# Side-chain swaps in a minibinder against a DUF2505 protein

The target is a DUF2505 domain-containing protein from Actinomycetaceae.

Target sequence: MKITSTLTFDATPDQVIAALLSPELAAKRAALAKVDDYTHEVDGSTAVTTVTVPADRLPSKARKFARNGAKATITTKAAGETVTYTVDPHGVPVDVSARLTLEGAGETTTATLEADLNVKIPLIGGTVEKKAAGRVDRLLAKDASLVNAVVAGE

Starting binder sequence: NDEEEEVEKDVREILKAILKKAFKAKRAGASDKELADAERLASFVIIAAGEENLPPSLISMTRYSFDALENGTKKEVKEAEKRMERFFDALDN

Here is the predicted structure of the unmutated complex.
């Protein structure tokens, strides 16, 4: 399912890109999600964040839903004024990719997001995609506020 | 607080969609793999939202539903579906 949205950042494109690759943003996202176990590695214009939530964080009766744990790898690549994301939630039949195109105007940036969400479960996936797509703008506004905080040194 | 309430609403709608479709898929003869994949997706959603940000009743209903889908008799699956529907009806009202 294709999803498009528009974001505004209180920062220049270069500041936005630096924040999107930064360990500071990874820490803020991890804190928001209340995740303790993550890694964030930056190599040039590529950042790789791996998040792990072990199954033993769930009550013993609930461990069936999380026998393999919840693990996700997020790859962020910047090239020019384009940032691409790939999200791999390991062991879950979901593909997420996105492209963010940045346009600067003075001290602000307008960003256009183009995302693809695939839930690869034949009888279930399309309905879940539609429900998730209806909530994307709220999630993106939240993430934009974290980016703005990183740029401001907060 | 408002942010936790919005996260809960989003997760609630996604889990409701997963569960409704999982019970429908079970009746349509879905494979054990498809139902296991749905369970993994639901578990991922709960964990990604943060278990502490969700009502325990929502987590328990989700787990009860998948336990019935995996281990239940036809009668138990049918009862679990009805209970799941009443649960979400109560939350929406």
């Amino acid at each position: 399912m294709k999803i498009t949205s528009t974001l505004t950042f209180d920062a220049t494109p270069d500041q936005v890109i630096a924040a999107l690759l930064s360990p500071e943003l990874a820490a803020k996202r991890a804190a928001l999600a209340k995740v303790d176990d993550y890694t964030h590695e930056v190599d040039g214009s590529t950042a790789v964040t791996t998040v792990t939530v072990p199954a033993d964080r769930l009550p013993s009766k609930a461990r069936k839903f999380a026998r393999n744990g919840a693990k996700a790898t997020i790859t962020t690549k910047a090239a020019g004024e384009t940032v691409t994301y790939t999200v791999d939630p390991h062991g879950v039949p979901v593909d997420v990719s996105a492209r963010l195109t940045l346009e600067g105007a003075g001290e602000t940036t307008t960003a256009t997001l183009e995302a693809d969400l695939n839930v690869k479960i034949p009888l279930i996936g399309g309905t879940v995609e539609k429900k998730a797509a209806g909530r994307v703008d709220r999630l993106l506004a939240k993430d934009a506020s974290l980016v703005n905080a990183v740029v401001a040194g907060e | 607080n408002d942010e936790e309430e919005e996260v809960e609403k989003d997760v609630r709608e996604i889990l409701k969609a997963i569960l409704k479709k999982a019970f429908k898929a079970k009746r349509a003869g879905a494979s054990d793999k498809e139902l296991a994949d749905a369970e993994r997706l639901a578990s991922f959603v709960i964990i990604a939202a943060g278990e502490e940000n969700l009502p325990p009743s929502l987590i328990s209903m989700t787990r009860y539903s998948f336990d019935a889908l995996e281990n239940g008799t036809k009668k138990e699956v049918k009862e679990a579906e009805k209970r799941m529907e009443r649960f979400f009806d109560a939350l929406d009202n």

All structures and binding outcomes here are computational predictions, and none comes from an experiment.

## Helices 1 and 2 and the following loop

As a variant of the starting design, which is the first baseline, the binder carrying D10→Y, K21→F, R40→F and E51→F is predicted to bind the target more weakly. In the baseline, D10 on helix 1 forms salt bridges with target R135 and R138, while K21 lies against target I124 and T127. R40 on helix 2 only grazes target F65, G91 and V92, and loop residue E51 grazes target R57 and P59.

The variant has no reliable placement on the target, so its new contacts cannot be read. Losing the aspartate beside the arginines is a plausible cost, but four charged residues become aromatic at once and none can be singled out. The baseline is kept.

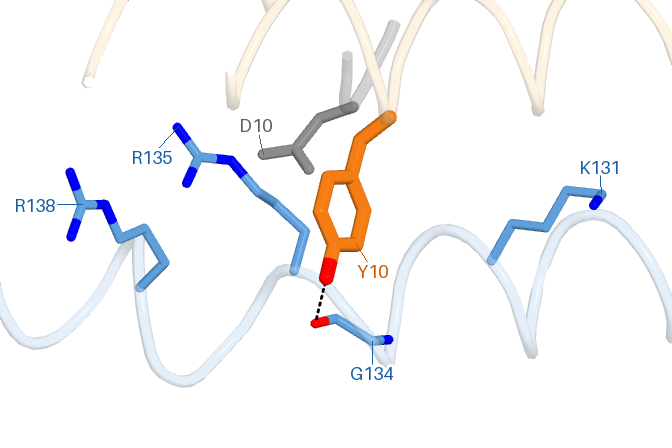
Binder swap D10→Y beside target K131, R135 and R138, with the old side chain in gray, the new one in orange and target residues in blue. Here and below, any dashes link polar atoms that lie close in one sampled model; the text follows the consensus of the predictions, so the two can differ.

For S43→K on helix 2, predicted affinity rises sharply. The serine has no lasting contact with the target, whereas the lysine packs against target F65 and A66 and hydrogen-bonds to the backbone of F65. Its long aliphatic stem and terminal amine probably suit a nonpolar surface that the serine is too short to reach.

Helix 1 also gains packing, with binder V7 against target R135, I14 against target A132 and A17 against target K131. A hydrogen bond from binder N53 to target K34 is lost. This variant becomes the baseline.

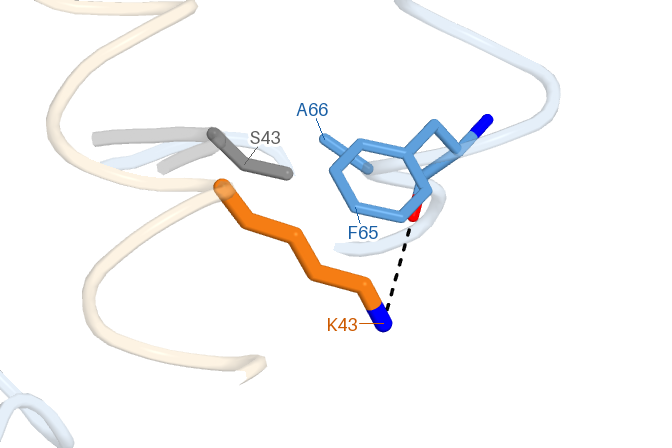
Binder swap S43→K beside target F65 and A66.

When it comes to E6→I, E13→I, K21→R and R40→F together, predicted binding gets much worse. Baseline E6 and E13 form salt bridges with target R138 and K131, respectively, which isoleucine cannot do. Binder K21 rests on target I124 and T127, and R40 skims target G91 and V92. No dependable complex is modelled for the variant. Reduced charge pairing along helix 1 may contribute, although the swaps at 21 and 40 could matter as much. All four are discarded.

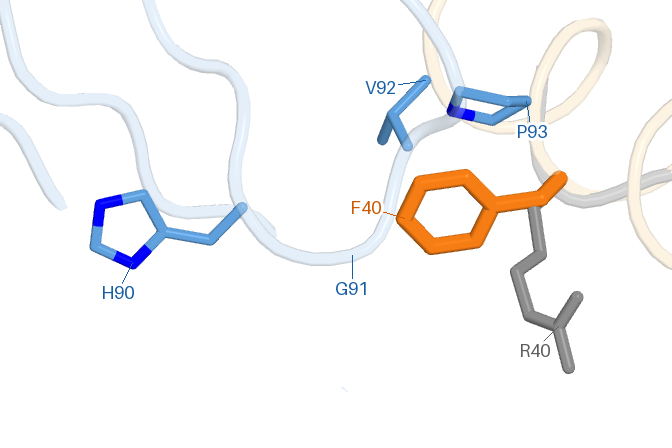
Binder swap R40→F near target H90, G91, V92 and P93, with the variant laid onto the earlier design's pose.

With E52→D, in the loop after helix 2, predicted binding holds steady. The glutamate forms a salt bridge with target K34, while the aspartate, one methylene shorter, scarcely reaches it. Neighbouring binder E51 also loses its packing and backbone hydrogen bond with target A62. These loop contacts seem to contribute little, and the baseline retains E52.

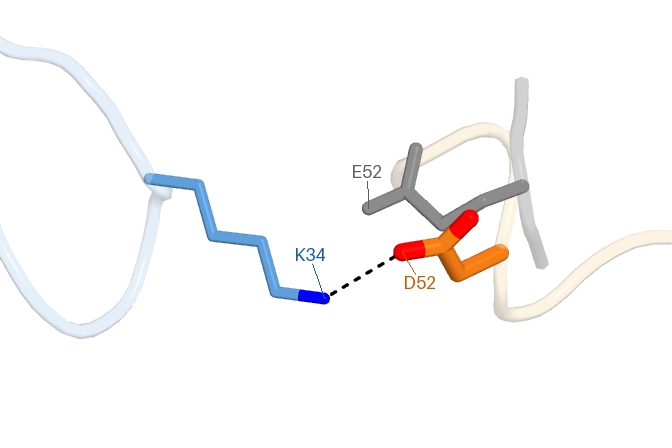
Binder swap E52→D beside target K34.

## The surfaces around target F65 and L123

With D10→E, E13→L, K43→R and R63→L, the binder is expected to grip the target far worse. In the baseline, D10 pairs with target R135 and R138, and E13 with target K131. K43 packs on target F65 and A66 and bonds to the F65 backbone, and R63 on helix 3 also leans on that phenylalanine.

The variant's position on the target is uncertain. The swaps at 10 and 43 preserve charge but alter reach, while the leucines remove charge altogether. Several parts of the interface change together, so the cause is unresolved, and the baseline stands.

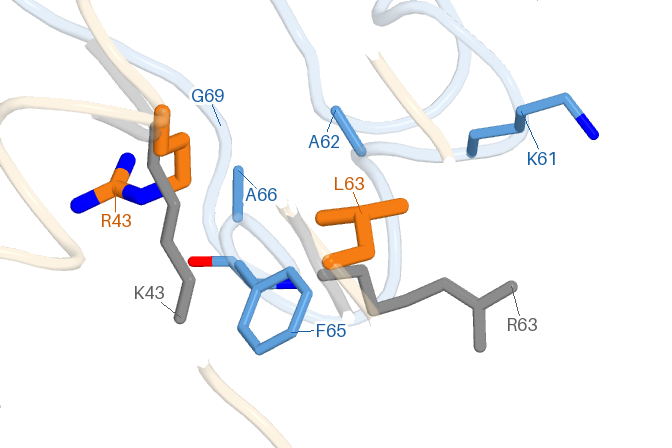
Binder swaps K43→R and R63→L near target K61, A62, F65 and A66.

The combination of E6→D, E13→I, E34→R and A38→L likely disfavors complex formation, and by a large predicted margin. On helix 1, it shortens the acid paired with target R138 and removes the one paired with target K131. On helix 2, baseline E34 lies along target I121, P122 and L123 and hydrogen-bonds to the L123 backbone, while A38 lightly brushes target I121 and I124.

Arginine and leucine might crowd this target loop, but no trustworthy arrangement emerges in which to check that. None of the swaps is carried forward.

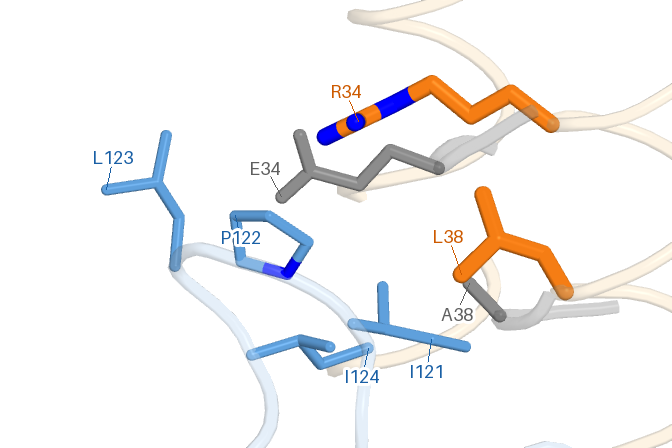
Binder swaps E34→R and A38→L beside target I121, P122, L123 and I124.

As a variant of the baseline, F66→L on helix 3 is predicted to be a much weaker binder. Binder F66 has no persistent target contact in the baseline, yet the leucine variant cannot be placed with confidence. The contacts do not explain this. One possibility is that the phenyl ring supports the packing of the binder's own helices, and so positions the residues that do meet the target. F66 is retained.

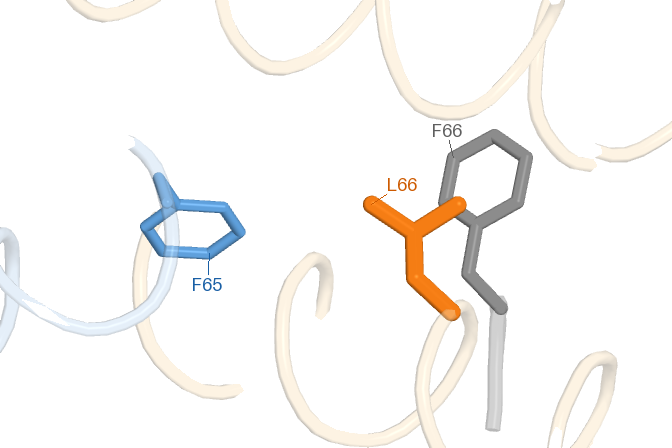
Binder swap F66→L near target F65.

For A25→Q on helix 1, predicted affinity drops steeply. The alanine's methyl group sits against target L123, in a nonpolar loop running from I121 to I124. With glutamine, the model settles on no convincing complex. A longer side chain ending in a polar amide is probably a poor match for this close hydrophobic contact, and A25 stays.

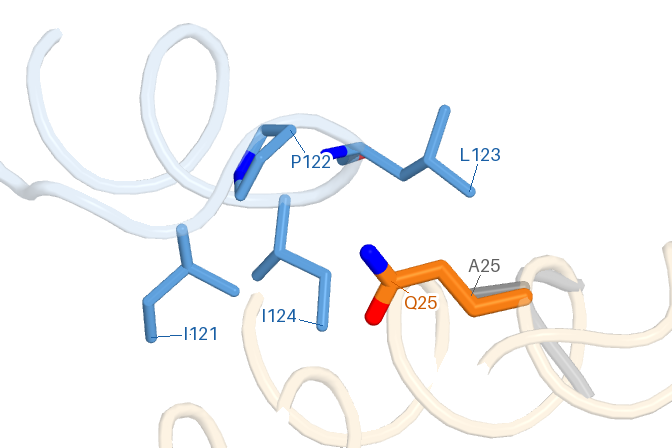
Binder swap A25→Q beside target I121, P122, L123 and I124, with the variant laid onto the earlier design's pose.

## Target K131 and the hydrophobic contacts

When it comes to E13→D, predicted binding stays about where it was. The glutamate's salt bridge with target K131 dwindles to a marginal contact with the shorter aspartate. That particular bridge therefore appears dispensable, at least while the negative charge remains. The result also cautions against blaming the lost bridge for the earlier variants with isoleucine or leucine here. The baseline keeps E13.

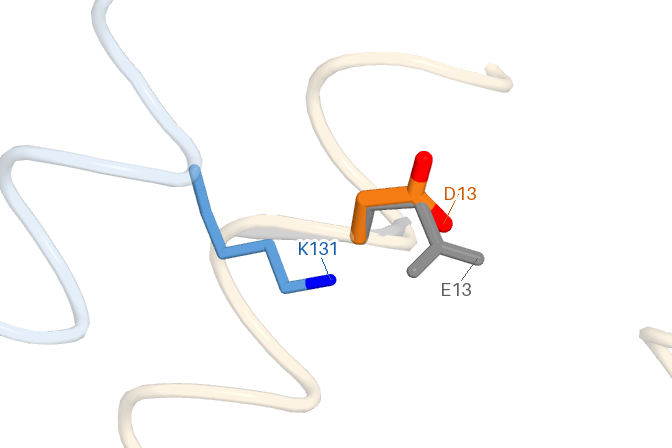
Binder swap E13→D beside target K131.

With L41→R on helix 2, predicted binding weakens greatly. The leucine packs against target I121, in a hydrophobic neighbourhood that includes target V92, V94 and V119. The arginine variant yields no reliable binding geometry. A charged guanidinium group would be costly to bury among these side chains, which may account for the loss. L41 is kept.

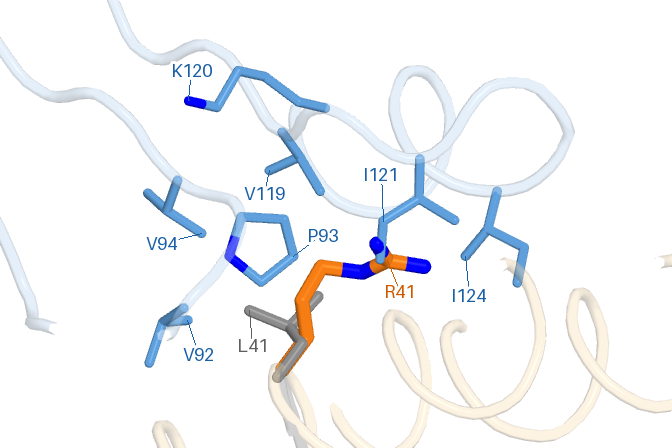
Binder swap L41→R near target V92, V94, V119 and I121, with the variant laid onto the earlier design's pose.

With F66→Y, the binder is modelled to grip the target worse. Neither ring makes a sustained target contact, but the interface shifts around them. Binder K43 loses its hydrogen bond to the target F65 backbone and its packing on target A66, and binder E51 loses its bond to the target A62 backbone. Binder R40 gains a bond to the backbone of target G91.

The added hydroxyl seems to act indirectly. Tyrosine costs less than leucine does, which fits the idea that an aromatic ring here helps maintain the binder's shape. The baseline is unchanged.

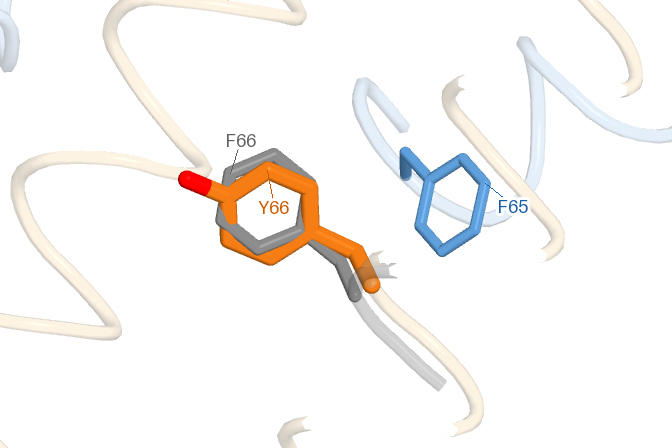
Binder swap F66→Y near target F65.

Together, K21→R, F44→Y, I59→V and F66→Q are predicted to disfavor complex formation strongly. Baseline K21 contacts target I124 and T127, and F44 on helix 2 packs against target P89 and V92. I59 and F66, both on helix 3, have no stable target partners.

How the variant would sit on the target is unclear. It brings a hydroxyl to the nonpolar site of F44, but it also replaces F66, which has already proved sensitive on its own. The effect of tyrosine at 44 thus cannot be separated from the rest, and the set is dropped.

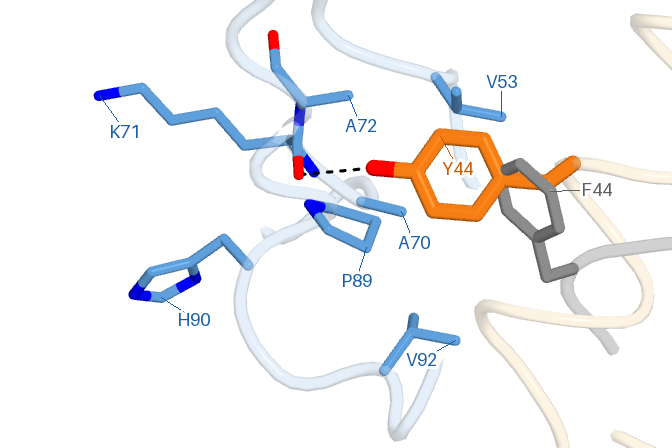
Binder swap F44→Y near target V53, A70, P89 and V92.

## Helix 2 and its flanking contacts

As a variant of the baseline, E34→T is predicted to be a stronger binder of the target. The glutamate packs along target I121, P122 and L123 and bonds to the L123 backbone, whereas the threonine makes only glancing contact with target I121, P122 and I124.

Since the interface loses contacts here, they do not explain the gain. A small, uncharged side chain may simply be easier to accommodate beside this nonpolar loop than a carboxylate that must shed some of its water. T34 joins K43 in the new baseline.

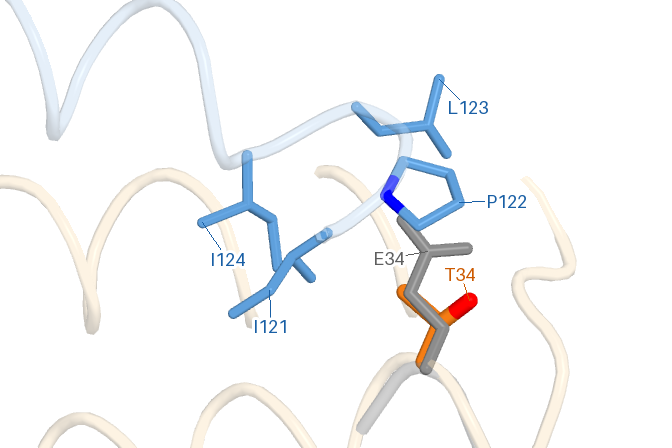
Binder swap E34→T beside target I121, P122, L123 and I124.

For K43→R, predicted affinity goes down. In the current baseline, the lysine packs on target F65 without a steady hydrogen bond. The arginine keeps that packing and does bond to the F65 backbone, yet fares worse.

A backbone hydrogen bond and a positive charge are therefore unlikely to be the whole reason that lysine outperforms serine. The slimmer lysine may fit better than the broad guanidinium group, though the contacts do not establish this. K43 remains.

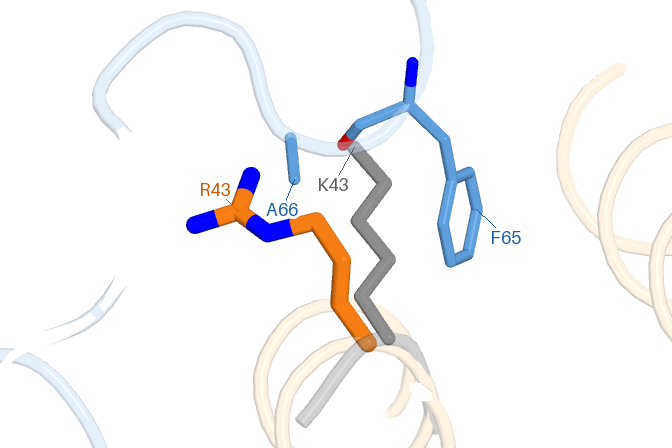
Binder swap K43→R beside target F65 and A66.

When it comes to L41→A, predicted binding gets far worse. The leucine lies against target I121 and V128 in this baseline, and trimming it to a methyl group leaves no well-defined complex. Alanine adds no charge, so the likely cost is lost hydrophobic packing. Taken with the arginine variant, this suggests that position 41 needs both bulk and nonpolar character. The leucine is again retained.

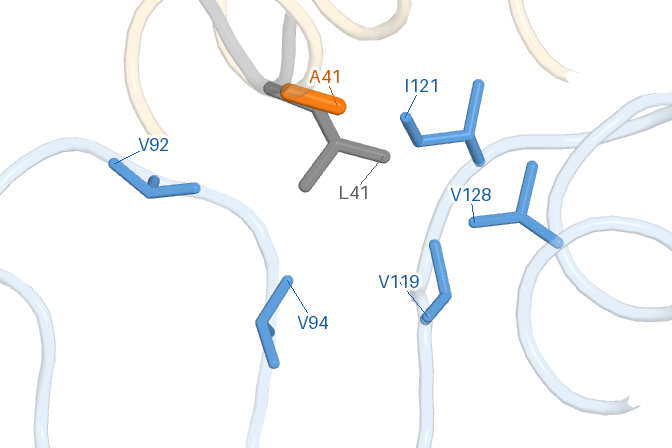
Binder swap L41→A near target V92, V119, I121 and V128, with the variant laid onto the earlier design's pose.

With D10→E, A25→L, K43→T and A68→V, predicted binding weakens substantially. E10 still packs on target R135 and pairs with target R138, but lacks the aspartate's salt bridge to R135. L25 touches target I124 in addition to L123. T43 meets target A62 instead of F65, and position 68 on helix 3 stays clear of the target with either residue.

Elsewhere, binder R40, L41 and R63 gain contacts with target F65, V119 and P59, respectively. Binder A17 loses target K131, and binder I47 loses target V53 and A70. The pattern suggests a shifted fit for which the new packing does not compensate, although no single swap can be held responsible. The baseline stands.

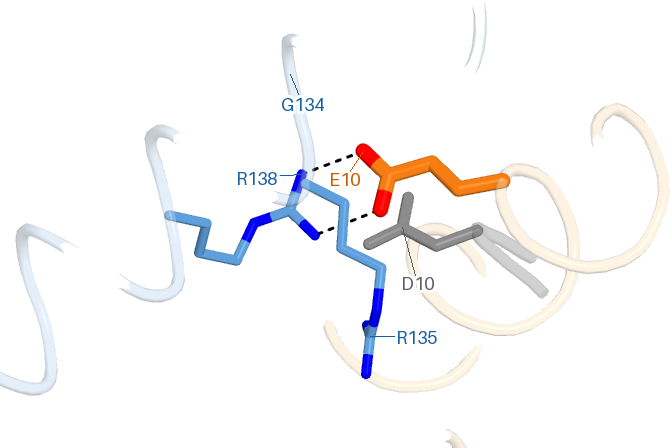
Binder swap D10→E beside target G134, R135 and R138.

With E6→Q, K21→G, R40→K and E51→P, the binder is predicted to grip the target better. Q6 still packs on target R138 but gives up the salt bridge. G21 loses the lysine's packing on target I124 and T127, keeping only a faint contact with I124. K40, like the arginine before it, just grazes target G91 and V92.

P51 keeps the glutamate's contact with target P59 and adds target A62, and its ring may stiffen the binder's loop. Binder A17, F44 and I59 gain packing on target V128, A70 and A62, respectively. Closer nonpolar contact plausibly outweighs the lost interactions, but the credit belongs to the group. All four swaps are carried forward.

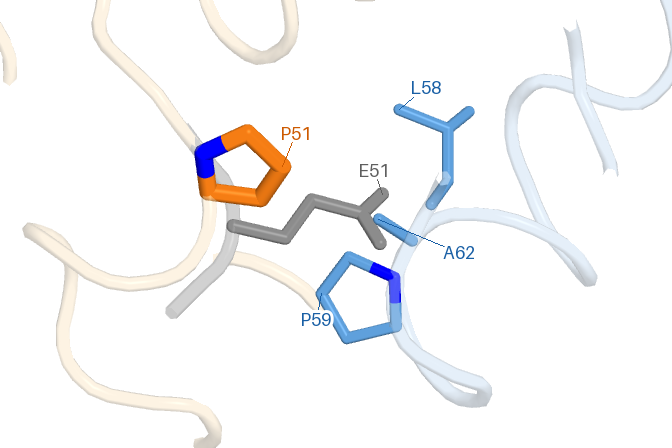
Binder swap E51→P beside target L58, P59 and A62.

## The assembled interface

This last variant is the best design overall. It carries E6→Q, K21→G, E34→T, R40→K, S43→K and E51→P, has a confidently modelled interface, and is predicted to bind far better than the starting design.

Final binder sequence: NDEEEQVEKDVREILKAILKGAFKAKRAGASDKTLADAEKLAKFVIIAAGPENLPPSLISMTRYSFDALENGTKKEVKEAEKRMERFFDALDN

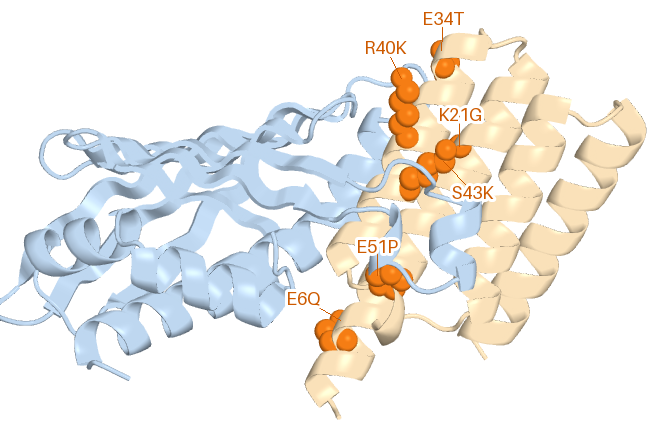
The whole final complex, with the target in pale blue, the binder in pale orange and the side chains that differ from the start as orange spheres.

## What the predictions favor against this target

The predictions favor a largely hydrophobic helix 2. Binder L41 meets target V92 and I121, and neither alanine nor arginine can replace it. Binder F44 covers target A70, P89 and V92, while I47 covers target V53, L58, A66, G69 and A70, although neither binder position is tested alone.

Target F65 is another focus, surrounded by binder E39, K43, I46, T62, R63 and F66. Lysine is preferred at 43 over both serine and arginine, and it gives the largest predicted gain from a single swap. Phenylalanine is preferred at 66 over leucine and tyrosine, even in baselines where it makes no steady target contact.

Beside the target loop from I121 to I124, the predictions favor small, uncharged side chains, with alanine at binder position 25 and threonine at 34. On helix 1, binder I14, A17 and I18 supply nonpolar packing along target V128, K131 and A132. D10 pairs with target R135 and R138 in the best design, but is never varied alone. The salt bridges from binder positions 6, 13 and 52 appear less important, and Q6, G21, K40 and P51 are supported only as a set.

The changes to avoid are charge or lost bulk at binder position 41, a long polar side chain at 25, and replacement of K43 or F66, even by a close chemical relative.